Designing a nanobody against a PadR family regulator

The site on this target mixes two kinds of chemistry. Its largely helical surface carries greasy side chains among acidic and basic ones, so a binder must cover the former without stranding a charge away from water or from a partner. The target is a DNA-binding PadR family transcriptional regulator from Acidobacteriota, and the sequence may represent just one domain. All structures here are computed, and every change in binding is a prediction rather than a measurement.

Target: MSDEVKLSHTAAMILQAVNIGYLYGFSVMELTGLPSGTVYPALRRLERDGLIRSQWEKQSLADEELRPPRKYYKLTRTGERAIVVVLKRYPLLAKLTPASEESLSKELPA

Starting nanobody: DVQLVESGGGLVQPGGSLRLSCAASESIFLFSLAAWYRQGPGEQRELVAVIAKGGVTDYADSVKGRFTISRDNAKNMVYLLMSNLRPEDTAVYYCNRYMVGPWGQGTQVTVSS

Predicted complex (target, then binder):
Amino acid sequence: MSDEVKLSHTAAMILQAVNIGYLYGFSVMELTGLPSGTVYPALRRLERDGLIRSQWEKQSLADEELRPPRKYYKLTRTGERAIVVVLKRYPLLAKLTPASEESLSKELPA
Amino acid sequence: DVQLVESGGGLVQPGGSLRLSCAASESIFLFSLAAWYRQGPGEQRELVAVIAKGGVTDYADSVKGRFTISRDNAKNMVYLLMSNLRPEDTAVYYCNRYMVGPWGQGTQVTVSS
Repeated sequence: MSDEVKLSHTAAMILQAVNIGYLYGFSVMELTGLPSGTVYPALRRLERDGLIRSQWEKQSLADEELRPPRKYYKLTRTGERAIVVVLKRYPLLAKLTPASEESLSKELPA
Repeated sequence: DVQLVESGGGLVQPGGSLRLSCAASESIFLFSLAAWYRQGPGEQRELVAVIAKGGVTDYADSVKGRFTISRDNAKNMVYLLMSNLRPEDTAVYYCNRYMVGPWGQGTQVTVSS
């Protein structure tokens, strides 16, 4: 009761996507099938509410892949507490496939 | 297929302590919450504790203050330190990714005088 997280199912899904290693907006879109007009506003709200934070990837990594640096997201400690509650409320979200080590070789969360 | 091996169970008197260990054959906990569950005789399996990769934890009310979940991400290990054990803690204990099967054999914990 006091543990209830007040996230929509969509926001919960996007938070879980970040939690399991889909750290870029486009990766979240690919996993969830949600359009950019849904995903990016939800990421912005999750960050405003302190559940995730964004960082720019290192310039050296972007240079290795011959592209501009990309913004990626990590859960905060508040976000980690929230995901525990979210998965109690929406247990099927635990069945989403985590990102592979290969897809994340340079950007594993700390 | 991922294999999970729970160990550390046994017979212990009320008030005693045990430390359970969970070894996984692969890095299955890298991007997942790790959890301990238990199933007592004639009961449904229930969540006992969960830990995020960054160390954030949550506990069932029945074990708060007595049990401590921890993880060693480098060794792909998850632990449950159980203190001040009570007869009602008697169960088979299982570890896994939170809300994800399949289940291992579990490790029996029996708390009895």

Residues are numbered sequentially along each chain, with no antibody numbering scheme. Each design mutates the incumbent, the best design so far, and is compared with it.

1. What does L33I+G54F do, given that the nanobody's L33, in CDR1, rests on target I83 and V84, while G54, in CDR2, makes a backbone hydrogen bond to target E80? Predicted binding is reduced, and the complex has no reliable model. Isoleucine branches closer to the backbone than leucine and may fit the helix less well, or a phenyl ring may crowd E80. The two effects cannot be separated.

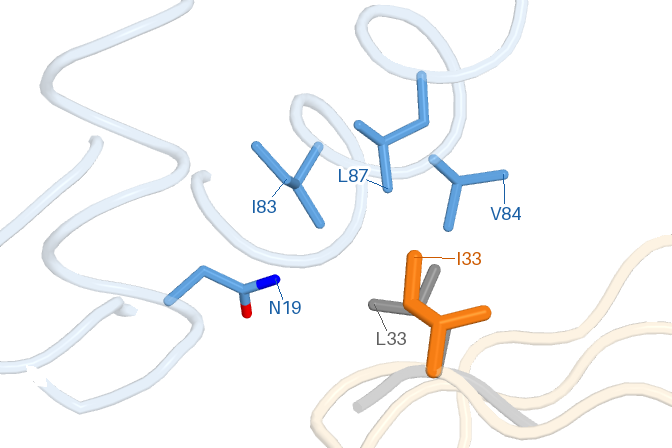
L33I is shown near N19, I83, V84 and L87, with the old side chain gray, the new one orange and target residues blue. Throughout, dashed lines are the polar contacts of just the one model drawn; the description keeps to bonds found in a majority of the models.

2. In CDR2, K53 only grazes the target's N19 and E80. How does K53T fare? Predicted binding is essentially unchanged, so the starting design stays. Threonine still brushes E80, and the lysine's charge apparently contributes little in this setting.

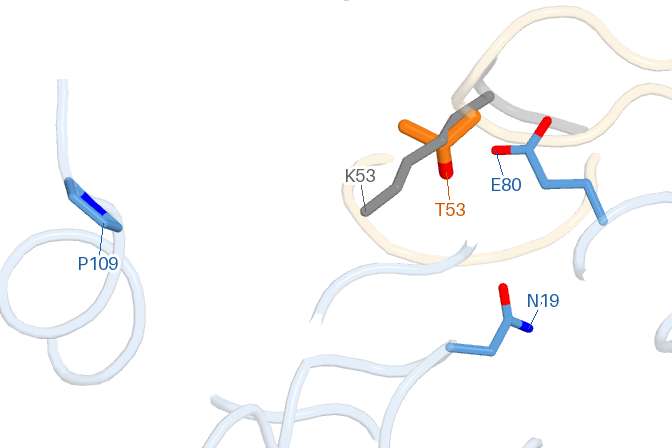
K53T is shown with target N19, E80 and P109.

3. What follows from G54H+M99W, which alters the glycine bonded to target E80 and the CDR3 methionine lying against target A94? The pair reduces predicted binding and leaves the docking uncertain. Both mutations put a ring at an existing contact, so crowding is plausible at either.

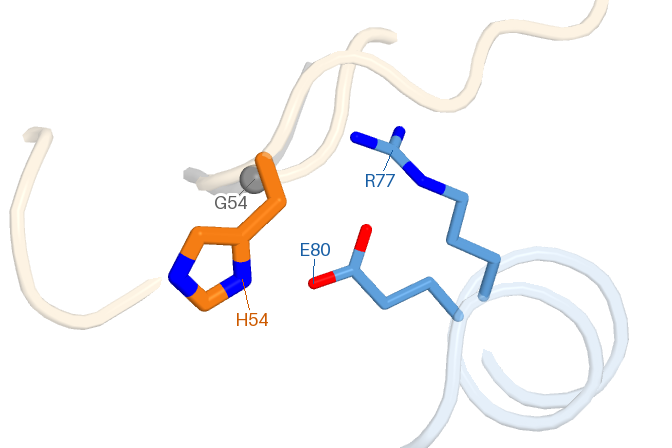
G54H is shown with target R77 and E80.

4. The nanobody's F29, in CDR1, has no consistent contact with the target. What is the effect of F29S? Predicted binding is reduced, with no dependable placement of the nanobody. Contacts do not explain this, though the ring may help to shape this version of the loop.

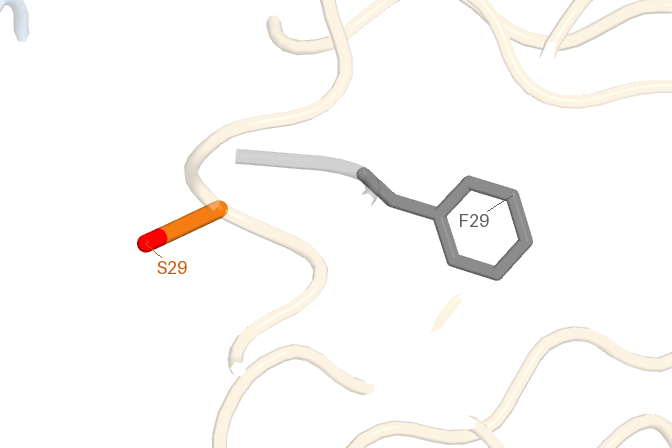
F29S is overlaid on the earlier design's pose, with no target residue near enough to draw.

5. What does M99W do alone, at the CDR3 contact with target A94? It too reduces predicted binding and gives no trustworthy complex. A rigid indole probably cannot settle where flexible methionine does. This mutation could account for design 3, leaving the effect of G54H unknown.

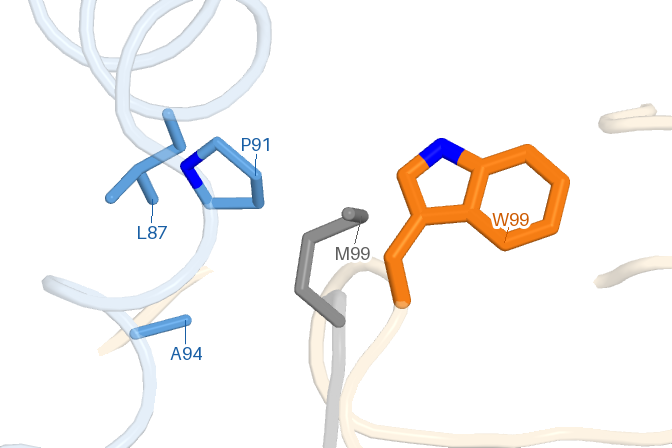
M99W is shown with target L87, P91 and A94.

6. In CDR2, V56 sits against the target's R77, E80 and R81, and G54 bonds to E80. How does G54E+V56E compare? With both glutamates, predicted binding is reduced and no clear binding mode emerges. The arginines might welcome an acid, but repulsion from E80 or the loss of a compact fit may outweigh that attraction.

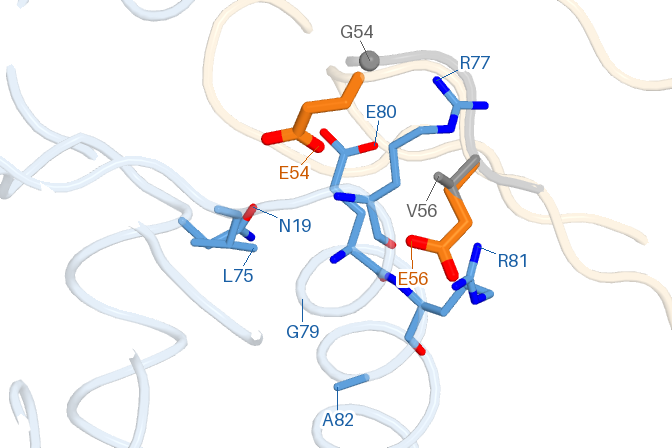
G54E+V56E is overlaid on the earlier design's pose, near target residues including R77, E80 and R81.

7. What happens with L33E, at the CDR1 leucine covering target I83 and V84? The result is reduced predicted binding, without a credible docked structure. A carboxylate would give up water to lie on hydrocarbon that cannot compensate it, which likely explains the loss.

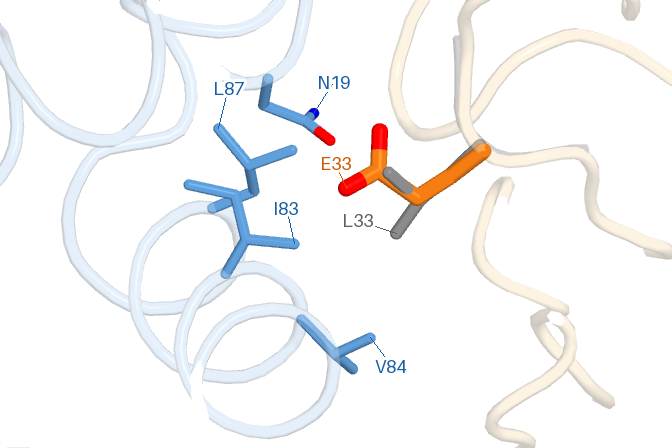
L33E is overlaid on the earlier design's pose beside target N19, I83, V84 and L87.

8. In CDR3, R97 lightly touches the target's P98, and Y98 leans on the target's L87. What does R97K+Y98H bring? Predicted binding is reduced, and the nanobody's position becomes uncertain. Smaller, more polar histidine may cover L87 poorly, although the lysine could also be responsible.

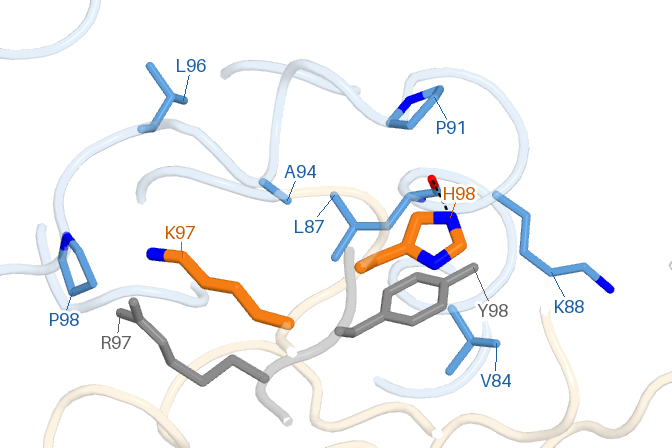
R97K+Y98H is shown with target residues including V84, L87, K88 and P98.

9. Neither I28 nor S32 in CDR1 touches the target consistently, whereas Y98 in CDR3 contacts target L87. How does I28S+S32G+Y98F fare? Predicted binding is improved, and this design becomes the incumbent. S28 meets the target's E101, G32 grazes N19, and F98 reaches K88 as well as L87. The nanobody's F31 also gains contact with target G21. Smaller side chains may let CDR1 settle closer, and phenylalanine may suit the greasy helix, but no mutation can be credited individually.

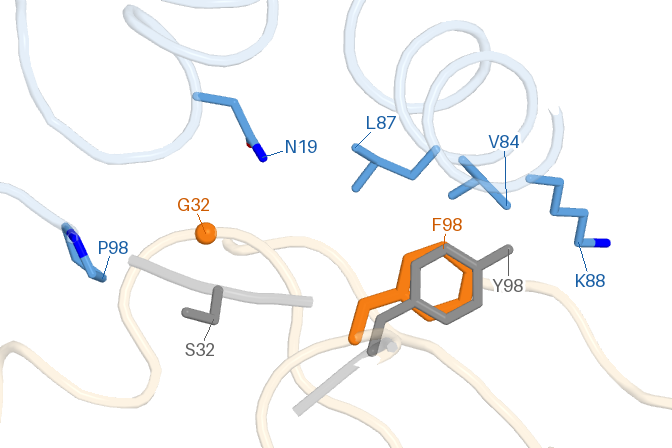
S32G and Y98F are shown with target N19, V84, L87, K88 and P98.

10. The nanobody's F31 now lies across target N19, I20, G21, L104 and L108. What does F31S do there? Predicted binding is sharply reduced, and no reliable complex is found. Serine is presumably too small and polar to replace a ring that bridges separate stretches of the target chain.

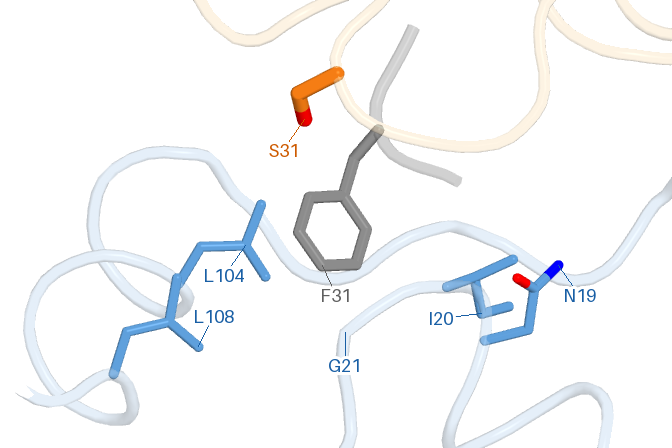
F31S is shown with target N19, I20, G21, L104 and L108.

11. What of V56S+D58E+F98M? In CDR2, V56 contacts target R77, E80 and R81, while D58 touches V84 and forms a salt bridge with K88. In CDR3, F98 lies on L87 and K88. Together the mutations greatly reduce predicted binding, and the docking is unresolved. Lost valine packing, a longer acid or the missing ring could each be the cause.

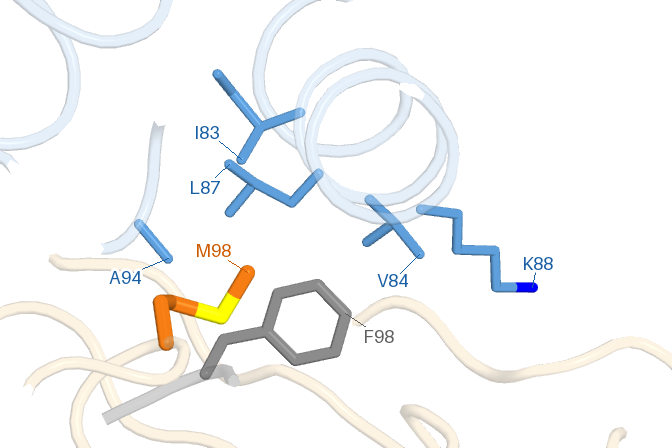
F98M is shown with target I83, V84, L87, K88 and A94.

12. In the present incumbent, the nanobody's K53 just brushes target E80. What does K53T do in this background? Predicted binding is greatly improved, and the mutation is carried forward. Threonine also only brushes E80, so contacts do not explain the gain. The contrast with design 2 suggests that its effect depends on the mutations from design 9.

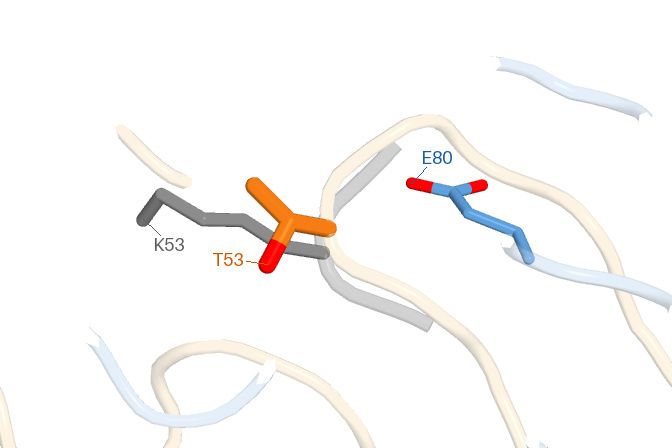
K53T is shown beside target E80.

13. The nanobody's V56 packs against target R77, E80 and R81 and now also bonds to E80 through backbone, while its R97 rests on target P98. How does V56R+R97Q compare? There is a large reduction in predicted binding, with no convincing model of the complex. An arginine between the target's arginines may be repelled and crowded, though glutamine may also cover the proline less well.

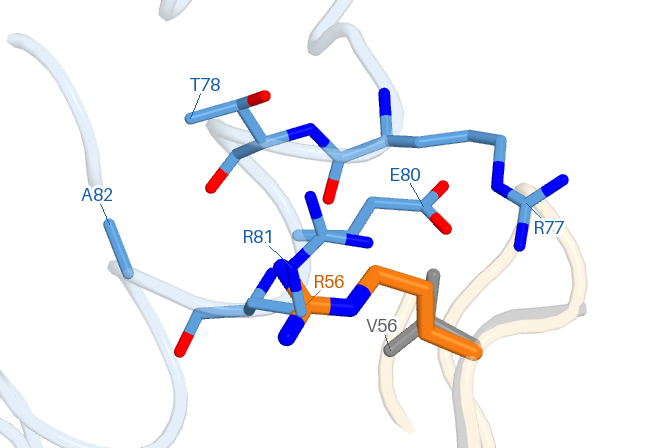
V56R is overlaid on the earlier design's pose, near target residues including R77, E80 and R81.

14. What comes of G32R, at a CDR1 glycine in slight contact with target N19? Predicted binding is strongly reduced, and the nanobody finds no dependable position. This spot has held serine and glycine, so a long, charged side chain probably lacks room or distorts the loop.

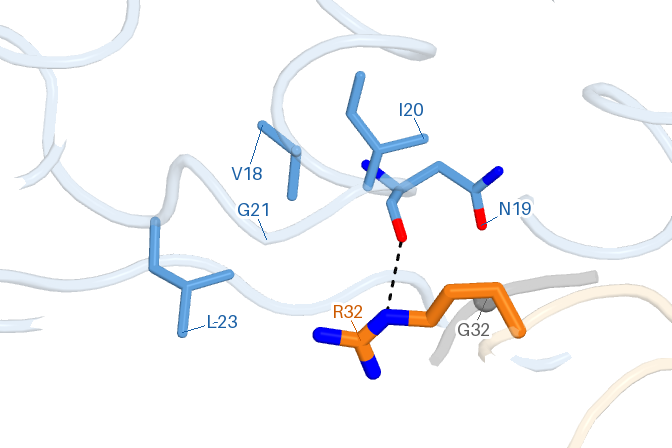
G32R is shown with target V18, N19, I20, G21 and L23.

15. In CDR1, E26 lies close to the like-charged target E101, and F31 covers target I20, G21 and L104. What does E26K+F31Y do? The pair improves predicted binding and makes a new incumbent. K26 lies against E101, and Y31 adds N19 to the ring's contacts. The nanobody's S28 gains hydrogen bonds to E101, while its M99 loses touch with K88. Relief of charge repulsion and a hydroxyl at the patch's polar edge are both reasonable explanations, and neither is tested alone.

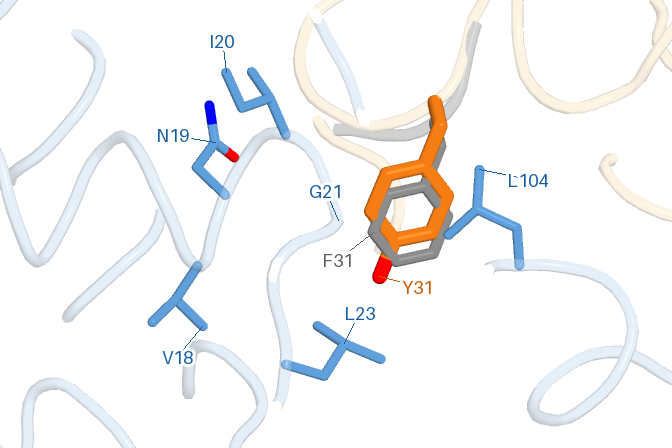
F31Y is shown with target V18, N19, I20, G21, L23 and L104.

16. The nanobody's F29 still has no regular target contact, and its D58 touches target V84 and pairs with K88. How does F29S+D58I fare? Predicted binding is improved, and both mutations are kept. S29 packs against E101 and hydrogen-bonds to it, while the nanobody's K26 and S27 give up their contact and hydrogen bonds there. I58 stays on V84 without the salt bridge. Y31 gains target L23, F98 gains V84, and M99 regains K88. Hydrophobic cover of V84 may be worth more than the ion pair. F29S reduced predicted binding in design 4, so either the remodelled CDR1 now accommodates it or D58I outweighs its cost.

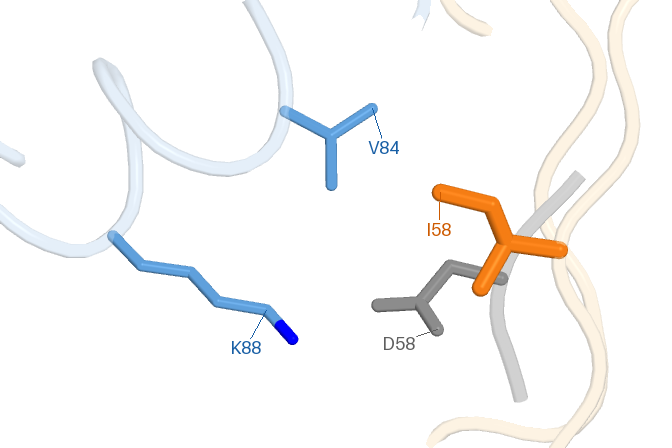
D58I is shown with target V84 and K88.

17. The nanobody's Y31 spans target N19, I20, G21, L23 and L104. What is the effect of Y31L? Predicted binding is reduced, and the incumbent stands. Leucine keeps I20 and L104 and reaches target P98, but loses N19, G21 and L23. S29 lets go of E101, while S27 hydrogen-bonds to it and G32 forms a backbone hydrogen bond with N19. A broad ring seems to cover this patch better than a branched aliphatic group.

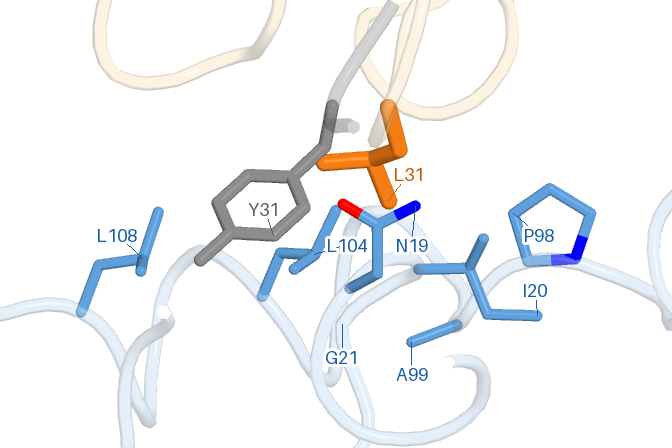
Y31L is shown with target residues including N19, I20, G21, P98 and L104.

The best design overall is design 16, which carries E26K+I28S+F29S+F31Y+S32G+K53T+D58I+Y98F. Its predicted binding is greatly improved over the start, and its interface is modelled with confidence.

Final nanobody: DVQLVESGGGLVQPGGSLRLSCAASKSSSLYGLAAWYRQGPGEQRELVAVIATGGVTIYADSVKGRFTISRDNAKNMVYLLMSNLRPEDTAVYYCNRFMVGPWGQGTQVTVSS

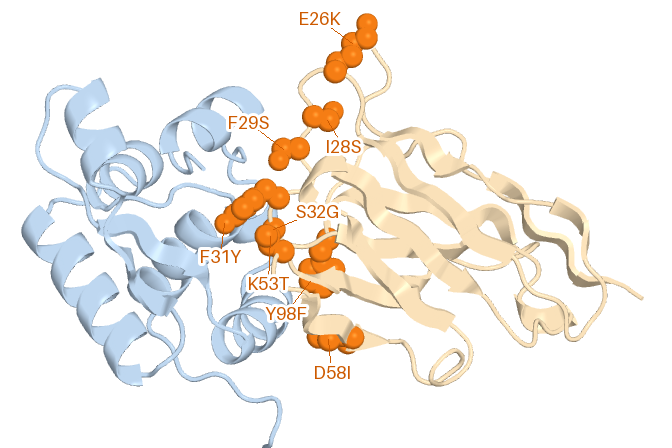
The whole final complex is shown with the target pale blue, the nanobody pale orange and the side chains that differ from the start as orange spheres.

What does this target want from a binder? The predictions favor an aromatic ring at nanobody position 31, covering the target's N19 to G21, L23 and L104, with a small residue at 32. They favor hydrophobic cover of the target's I83, V84 and L87, supplied by L33, I58 and F98. Flexible M99 lies on L87, K88 and P91, flanked by R97 on target P98 and V100 on A94. Around target E80, they favor a compact CDR2, with A52, T53, G54 and V56 and backbone hydrogen bonds. Near target E101, the best designs offer serines and no acid at position 26.

The predictions disfavor serine or leucine at nanobody position 31, arginine at 32, glutamate at 33 and tryptophan at 99. Replacements at 54, 56 and 97 also accompany reduced predicted binding, but only in combinations, so that warning is less certain. A mutation dismissed in one background can be worth trying again once its neighbors have changed.